Engineer: A serine sits between two leucines on a helix of our target, a DUF4333 domain-containing protein from a Thermoleophilaceae bacterium. The binder is a nanobody, numbered sequentially rather than by an antibody scheme.

Target: MTDHKKLRASGMAAALALALGLAACGGEKTDVSKPVEELNTSLKATGVTLDCPKEVDGGAGTDFECTFKGPGGDQKTTLTIKKQGDDLTVDGKDQKQFQTALEKSLGE

Starting binder: EVQLVESGGGLVQTGDSLRLSCAASGSISSFDSMAWFRQAPGKQRELVARVVFRNIPLYADFAKVRFTISRDTAKQTVYLQMSSLRPEDTAVYYCAVFTADADYWGQGTQVTVSS

Predicted starting complex, target first:
């Protein structure tokens, strides 16, 4: 009688595929639309907008991908969810990459 | 309501430096963008530099080397440090704040660079 250790590795791959069908219940999703709107206020009149998902699977510390859309073309960037008490914000995960993506989306 | 007061303009010689300041009265968010524009005689107003996302600077090409924008969020103040000034930098320099609700503009401060 042998253990099924090898099946757990295969099961983990299948479980990852099922994560697309098993949405997190309550508390595990974060609506980031309001903090993203604040970032877009900062971009007003630049010709660039930041396009992000409205909800992110995860809480504080979770990374998610957004796109700067502008005259220089689309530029992907990664943001991170931050919470301090009840305050929800989002920041660029890597400030240099975030600034570079913004600058490229403005064009040359 | 937001009101903007520019200061620091004046008459200087080629090669001099100047620091412009613009203080916003009224409530603005650290995510409201603050910027400097300039308008030379007979020309359209053009962006010089802007601060977005609290402290990320964006520059027009002509300003990237010689000018530095900075922001003191606590004082709601934006600065423009201008170095190695040239006669072609002669213009009225305008402060602006871009909020979700409205855009605000200062009255402008004259910078004149003599040869």
């Amino acid at each position: 009688m042998t253990d099924h250790k090898k099946l757990r590795a295969s099961g983990m791959a299948a479980a990852l595929a099922l994560a697309l069908g098993l949405a997190a219940c309550g508390g595990e999703k974060t609506d980031v639309s309001k903090p993203v709107e604040e970032l877009n206020t900062s971009l007003k009149a630049t010709g660039v907008t930041l396009d992000c998902p409205k909800e992110v699977d995860g809480g504080a510390g979770t990374d998610f991908e957004c796109t700067f859309k502008g005259p220089g073309g689309d530029q992907k960037t990664t943001l991170t969810i931050k919470k301090q008490g009840d305050d929800l914000t989002v920041d660029g995960k890597d400030q240099k990459q975030f600034q570079t993506a913004l600058e490229k989306s403005l064009g040359e | 309501e937001v009101q903007l007061v520019e200061s620091g303009g004046g008459l200087v010689q080629t090669g001099d430096s100047l620091r412009l300041s613009c203080a916003a009265s009224g409530s603005i968010s650290s995510f409201d963008s603050m910027a400097w524009f300039r308008q030379a005689p007979g020309k359209q107003r053009e962006l010089v530099a802007r601060v977005v996302f609290r402290n990320i600077p964006l520059y027009a090409d002509f300003a990237k080397v010689r000018f530095t924008i900075s922001r003191d969020t606590a004082k709601q103040t934006v600065y423009l440090q201008m170095s190695s000034l040239r006669p072609e930098d002669t213009a009225v320099y305008y402060c602006a704040v871009f909020t979700a609700d409205a855009d605000y503009w200062g009255q402008g401060t004259q910078v004149t660079v003599s040869s």

Analyst: All structures and binding effects here are computed, not measured, and may be mistaken.

Engineer: The first step is V52K, F53V, L58Q and A100S. What do those binder residues touch?

Analyst: Val52 meets target Ser42, while Phe53 nestles among target Leu39, Ser42, Leu43, Phe68, Phe98 and Leu102. Leu58 covers target Leu102 and Leu106; Ala100 grazes target Thr41 and Lys44. Predicted binding is much weaker, with no reliable pose. Charge, polarity and a smaller side chain probably suit this greasy patch poorly.

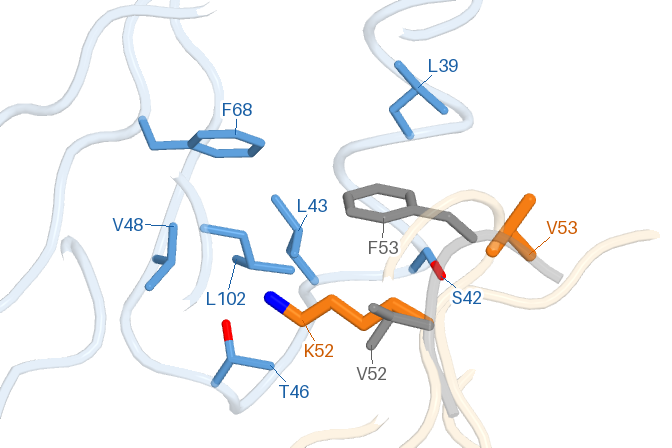
F53V and V52K overlaid on the parent's pose near target Leu39, Ser42 and Leu43, with old side chains gray, new ones orange and target residues blue. Here and below, any dashes link polar atoms that lie close in one sampled model; a bond that most other predictions lack is treated as absent in the text.

Engineer: What about F53G with D101Q?

Analyst: Phe53 fills that patch; Asp101 has no lasting partner. The variant is predicted to bind worse. Gly53 keeps the backbone hydrogen bond to target Ser42, but the ring's contacts vanish, the likely cost. Gln101 stays free.

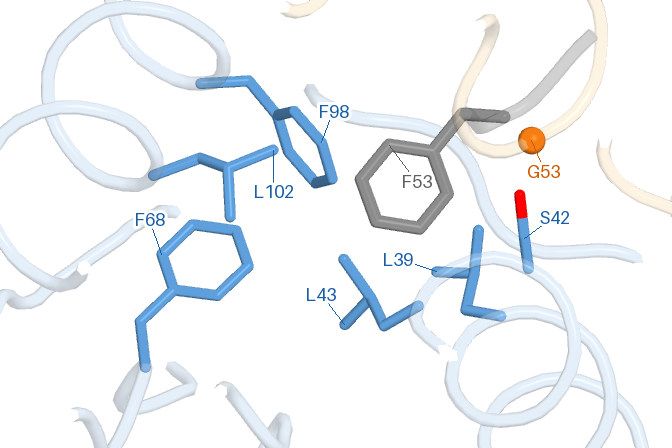
F53G beside target Leu39, Leu43 and Phe98.

Engineer: And F53I with F98Y?

Analyst: Phe53 is again replaced, along with binder Phe98, which skims target Thr41 and Lys44. The modelled interaction gets weaker. Tyr98 reaches target Ala45, but Ile53 retains side-chain contact only with target Leu39, Leu43 and Phe98, suggesting that greasiness cannot replace a broad ring.

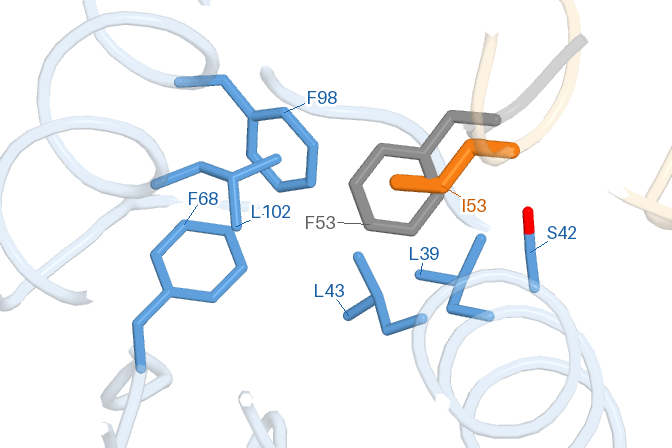
F53I among target Leu39, Leu43 and Phe98.

Engineer: Next, S33Y, V52G and A100R?

Analyst: Ser33 and Val52 both rest against target Ser42, with Ala100 at the rim. Predicted binding is far weaker, and no convincing pose emerges. Adding bulk on one side of that serine while removing it on another may spoil the fit.

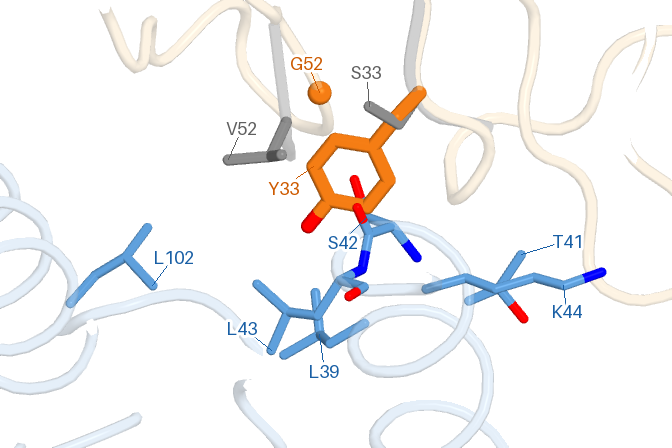
S33Y and V52G overlaid on the parent's pose around target Ser42.

Engineer: How do F31Y, I56N and D101W fare?

Analyst: Phe31 lies against target Glu38 and Leu39, Ile56 against target Phe98 and Gln99; Asp101 is unengaged. This combination is predicted to bind much worse. Its placement is uncertain, but polar asparagine plausibly makes a poor neighbour for the target's ring.

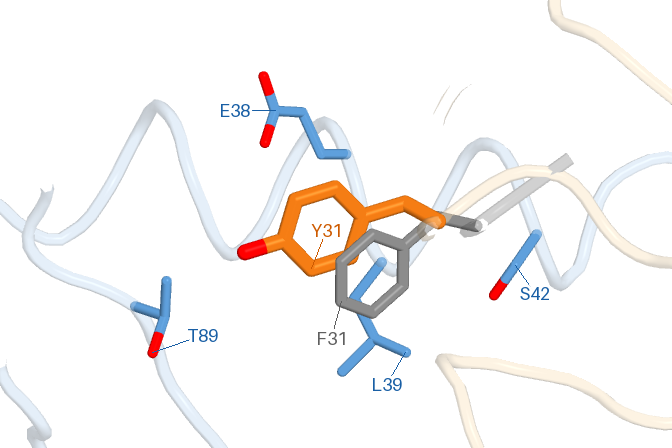
F31Y near target Glu38, Leu39 and Ser42.

Engineer: Suppose we take R50P, F53I, I56L and T99P.

Analyst: Arg50 and Thr99 hydrogen-bond to target Lys44, and Phe53 and Ile56 share target Phe98. The modelled interaction gets far weaker, without a dependable pose. Proline lacks a backbone NH and restricts the chain, so it may disrupt those bonds.

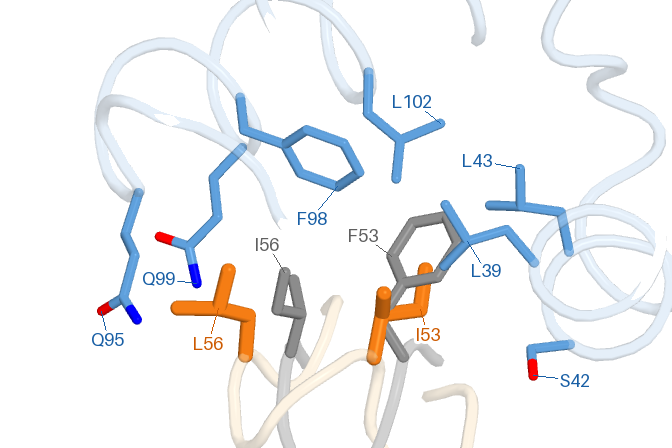
F53I and I56L near target Leu43, Phe98 and Gln99.

Engineer: What of F31N, F98H and A100R?

Analyst: Phe31 contacts target Glu38 and Leu39; binder Phe98 and Ala100 only brush target Thr41 and Lys44. Predicted binding is stronger, making this the parent. Asn31 keeps the backbone bond to target Ser42, and His98 meets target Ala45. Arg100 forms a salt bridge with target Glu37 and a backbone bond to Lys44. These gains apparently outweigh binder Arg50 and Asp103 losing their links to that lysine, though no replacement is isolated.

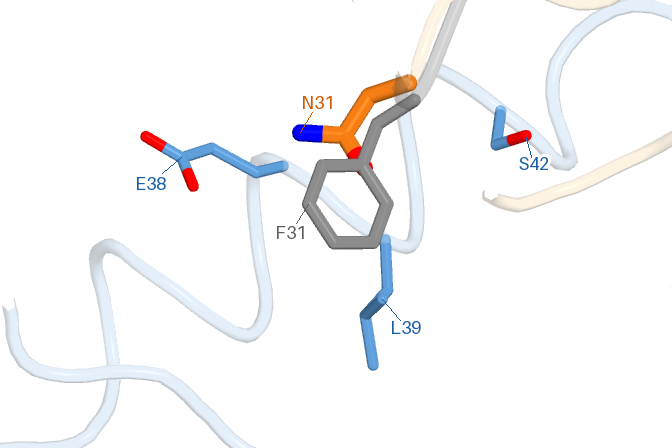
F31N beside target Glu38, Leu39 and Ser42.

Engineer: Then S33M with R100N?

Analyst: Ser33 hardly reaches target Ser42; Arg100 holds Glu37 and Lys44. Predicted binding is about unchanged, and the parent stays. Asn100 drops both links and Phe53 loses contacts. However, Met33 reaches target Ala45, while binder Arg50 and Arg54 pair with target Glu108 and Asp91, perhaps compensating.

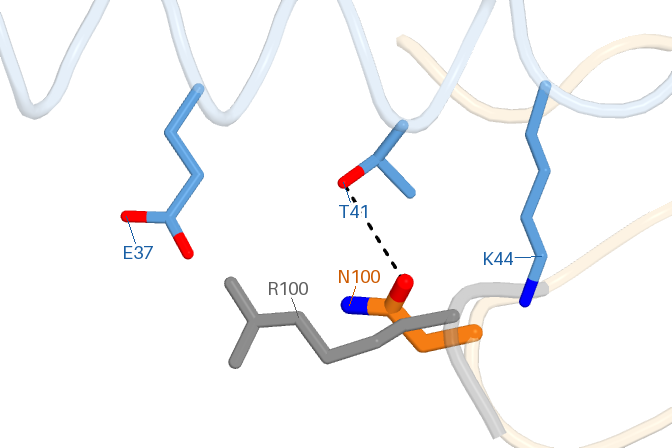
R100N near target Glu37, Thr41 and Lys44.

Engineer: Consider F53M, P57L and L58F.

Analyst: Phe53 occupies its patch, Pro57's backbone bonds to target Gln99, and Leu58 lies over target Leu102 and Leu106. Much weaker binding is predicted, with no settled pose. All three remain hydrophobic, so shape probably matters.

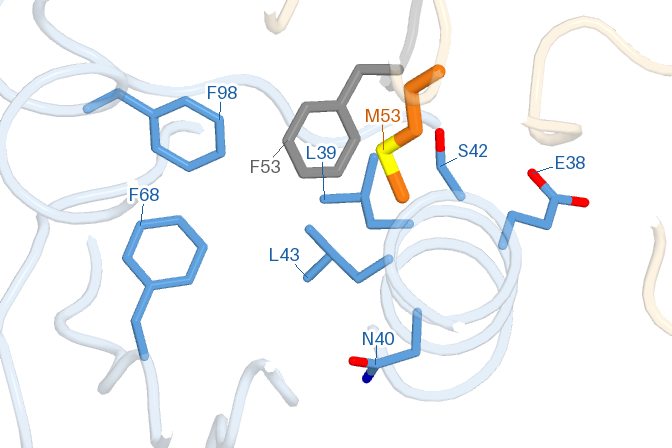
F53M overlaid on the parent's pose near target Leu39, Leu43 and Phe98.

Engineer: And V52F with F53Y?

Analyst: Val52 lightly touches target Ser42, Thr46 and Leu102, next to Phe53's patch. The pair is predicted to bind far worse. No trustworthy pose remains; an extra ring might crowd the helix, and a buried hydroxyl could lack a partner.

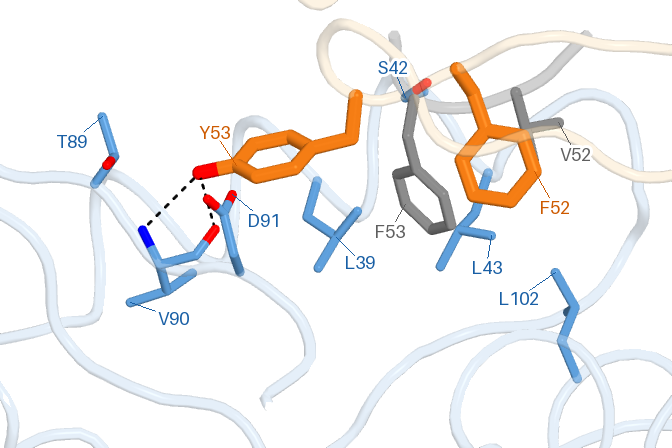
F53Y and V52F near target Leu39, Ser42 and Leu43.

Engineer: What happens with N31Y, V52T and H98V?

Analyst: Asn31 bonds to target Ser42, Val52 skirts it, and His98 touches target Ala45. The modelled interaction gets much weaker and the pose becomes unreliable. Tyr31 and a changed Val52 have each accompanied such losses before, so either could contribute.

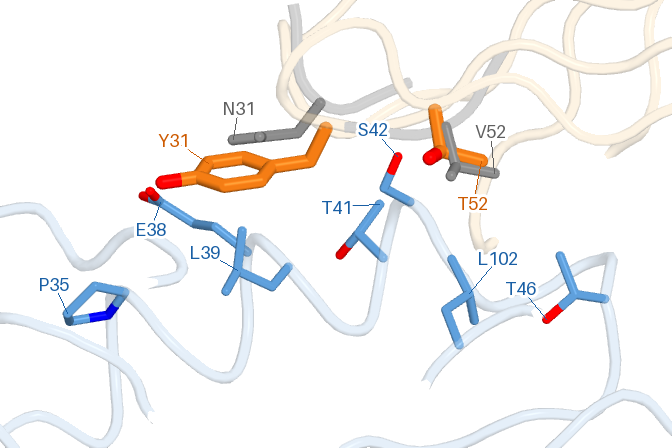
N31Y and V52T overlaid on the parent's pose near target Glu38 and Ser42.

Engineer: How about P57E and A102D?

Analyst: Pro57 has its backbone bond to target Gln99; Ala102 has no regular contact. This design is predicted to bind better and becomes the parent. Glu57 keeps the bond, and Asp102 finds no partner. Elsewhere, binder Thr99 releases target Lys44, while Arg54 gains a salt bridge with target Asp91. Removing proline may let the loop adjust, an indirect explanation at best.

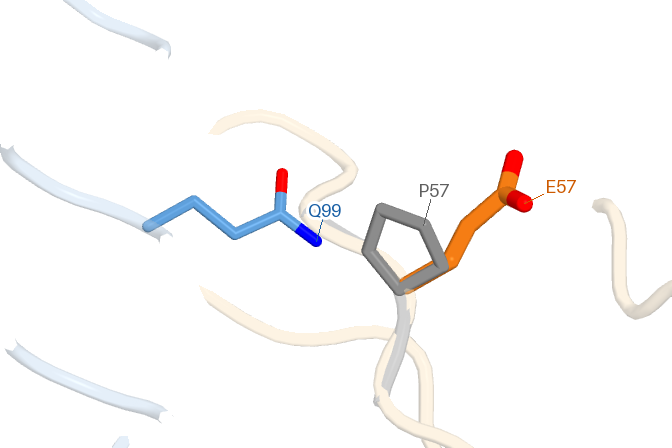
P57E beside target Gln99.

Engineer: Now R54H with E57K?

Analyst: Arg54 pairs with target Asp91, and Glu57 bonds to target Gln99. Predicted binding is much weaker. Lys57 preserves the backbone bond, but His54, shorter and mostly neutral, loses Asp91, which looks the likelier cause.

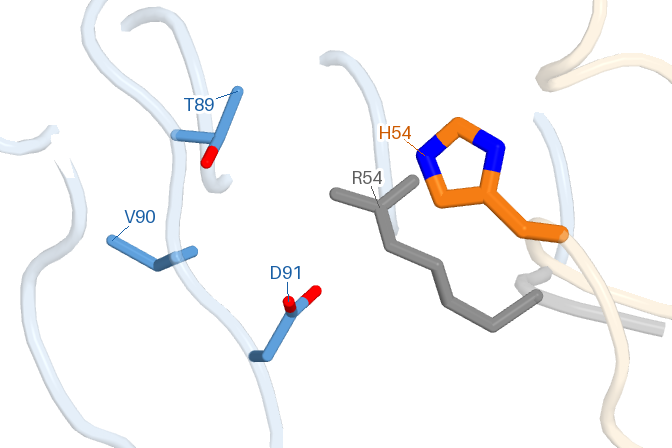
R54H near target Thr89, Val90 and Asp91.

Engineer: What do D32H, V52I, I56P and L58M do?

Analyst: Asp32 grazes target Thr41 and Val52 grazes Ser42, while Ile56 and Leu58 line the target helix running through Phe98 and Leu106. Binding is predicted to be far worse, with no credible pose. Reshaping three hydrophobic residues together may undo their fit.

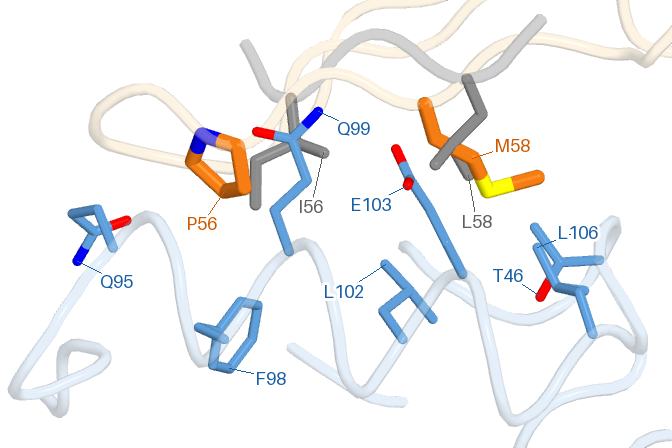
I56P and L58M along target Phe98, Gln99, Leu102 and Leu106.

Engineer: And R54K, E57P, H98F and D102A?

Analyst: Arg54, Glu57 and His98 engage target Asp91, Gln99 and Ala45 respectively; Asp102 is free. The modelled interaction gets weaker. All three links fade, although Phe53 gains contacts. Lys54 misses Asp91 despite its charge, hinting that arginine's reach and forked tip matter.

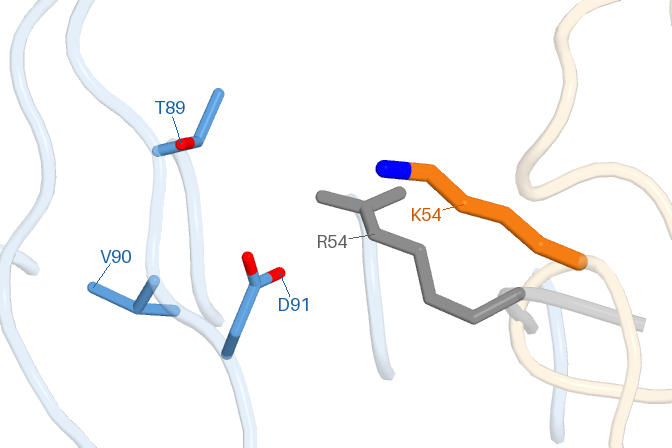
R54K near target Thr89, Val90 and Asp91.

Engineer: What about D32N, R54G, N55R and E57K?

Analyst: Asp32 skims target Thr41, Arg54 holds target Asp91, Asn55 is unpartnered, and Glu57 bonds to target Gln99. Predicted binding is stronger, so all four carry forward. Asn32 still skims, Gly54 is free and Lys57 loosens. Arg55 takes over Asp91 and hydrogen-bonds to target Gln95, while binder Thr99 and Asp103 regain target Lys44. Lys57 also appeared in a losing design, so the relocated arginine, perhaps helped by glycine's flexibility, is the more plausible explanation.

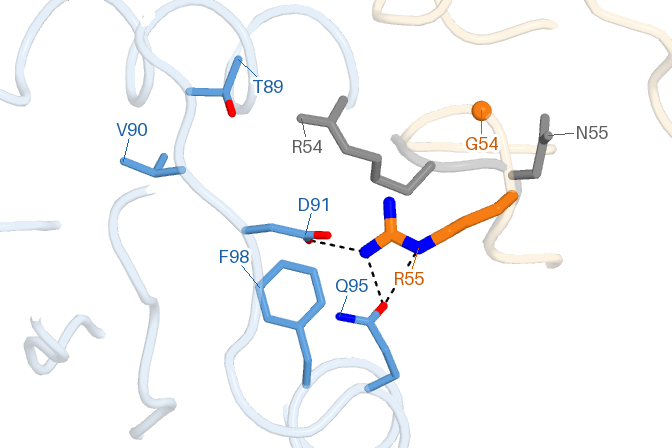
R54G and N55R near target Asp91, Gln95 and Phe98.

Engineer: Which design is best overall?

Analyst: That one, carrying F31N, D32N, R54G, N55R, P57K, F98H, A100R and A102D relative to the start. Its predicted binding is far stronger, with a confidently modelled interface.

Final binder: EVQLVESGGGLVQTGDSLRLSCAASGSISSNNSMAWFRQAPGKQRELVARVVFGRIKLYADFAKVRFTISRDTAKQTVYLQMSSLRPEDTAVYYCAVHTRDDDYWGQGTQVTVSS

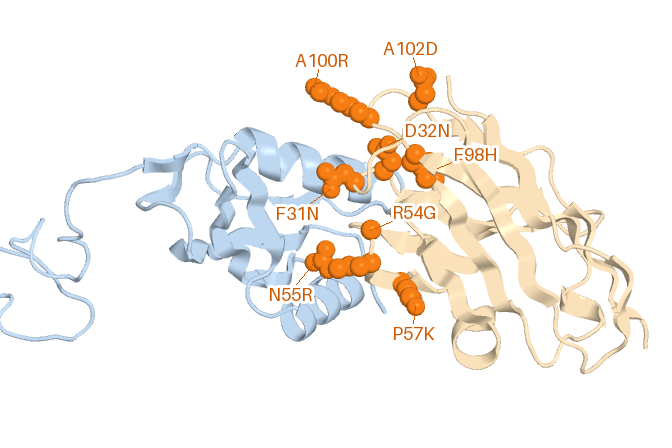
The final complex, with the target pale blue, the binder pale orange and changed side chains as orange spheres.

Engineer: So what does this target want?

Analyst: The predictions favor a hydrophobic CDR2 core: Phe53 among target Leu39, Leu43 and Phe98, Val52 beside target Ser42, and Ile56 and Leu58 along the other helix. Around it, they favor Asn31 bonding to target Ser42, His98 against target Ala45, and Thr99 and Asp103 holding target Lys44. Arginines at binder positions 55 and 100 suit target Asp91 and Glu37, though the latter seems replaceable. They disfavor Tyr31, leaving Asp91 unpaired once engaged, and reshaping binder positions 52, 53, 56 or 58, even conservatively. Since replacements always come in groups, each individual preference remains an inference.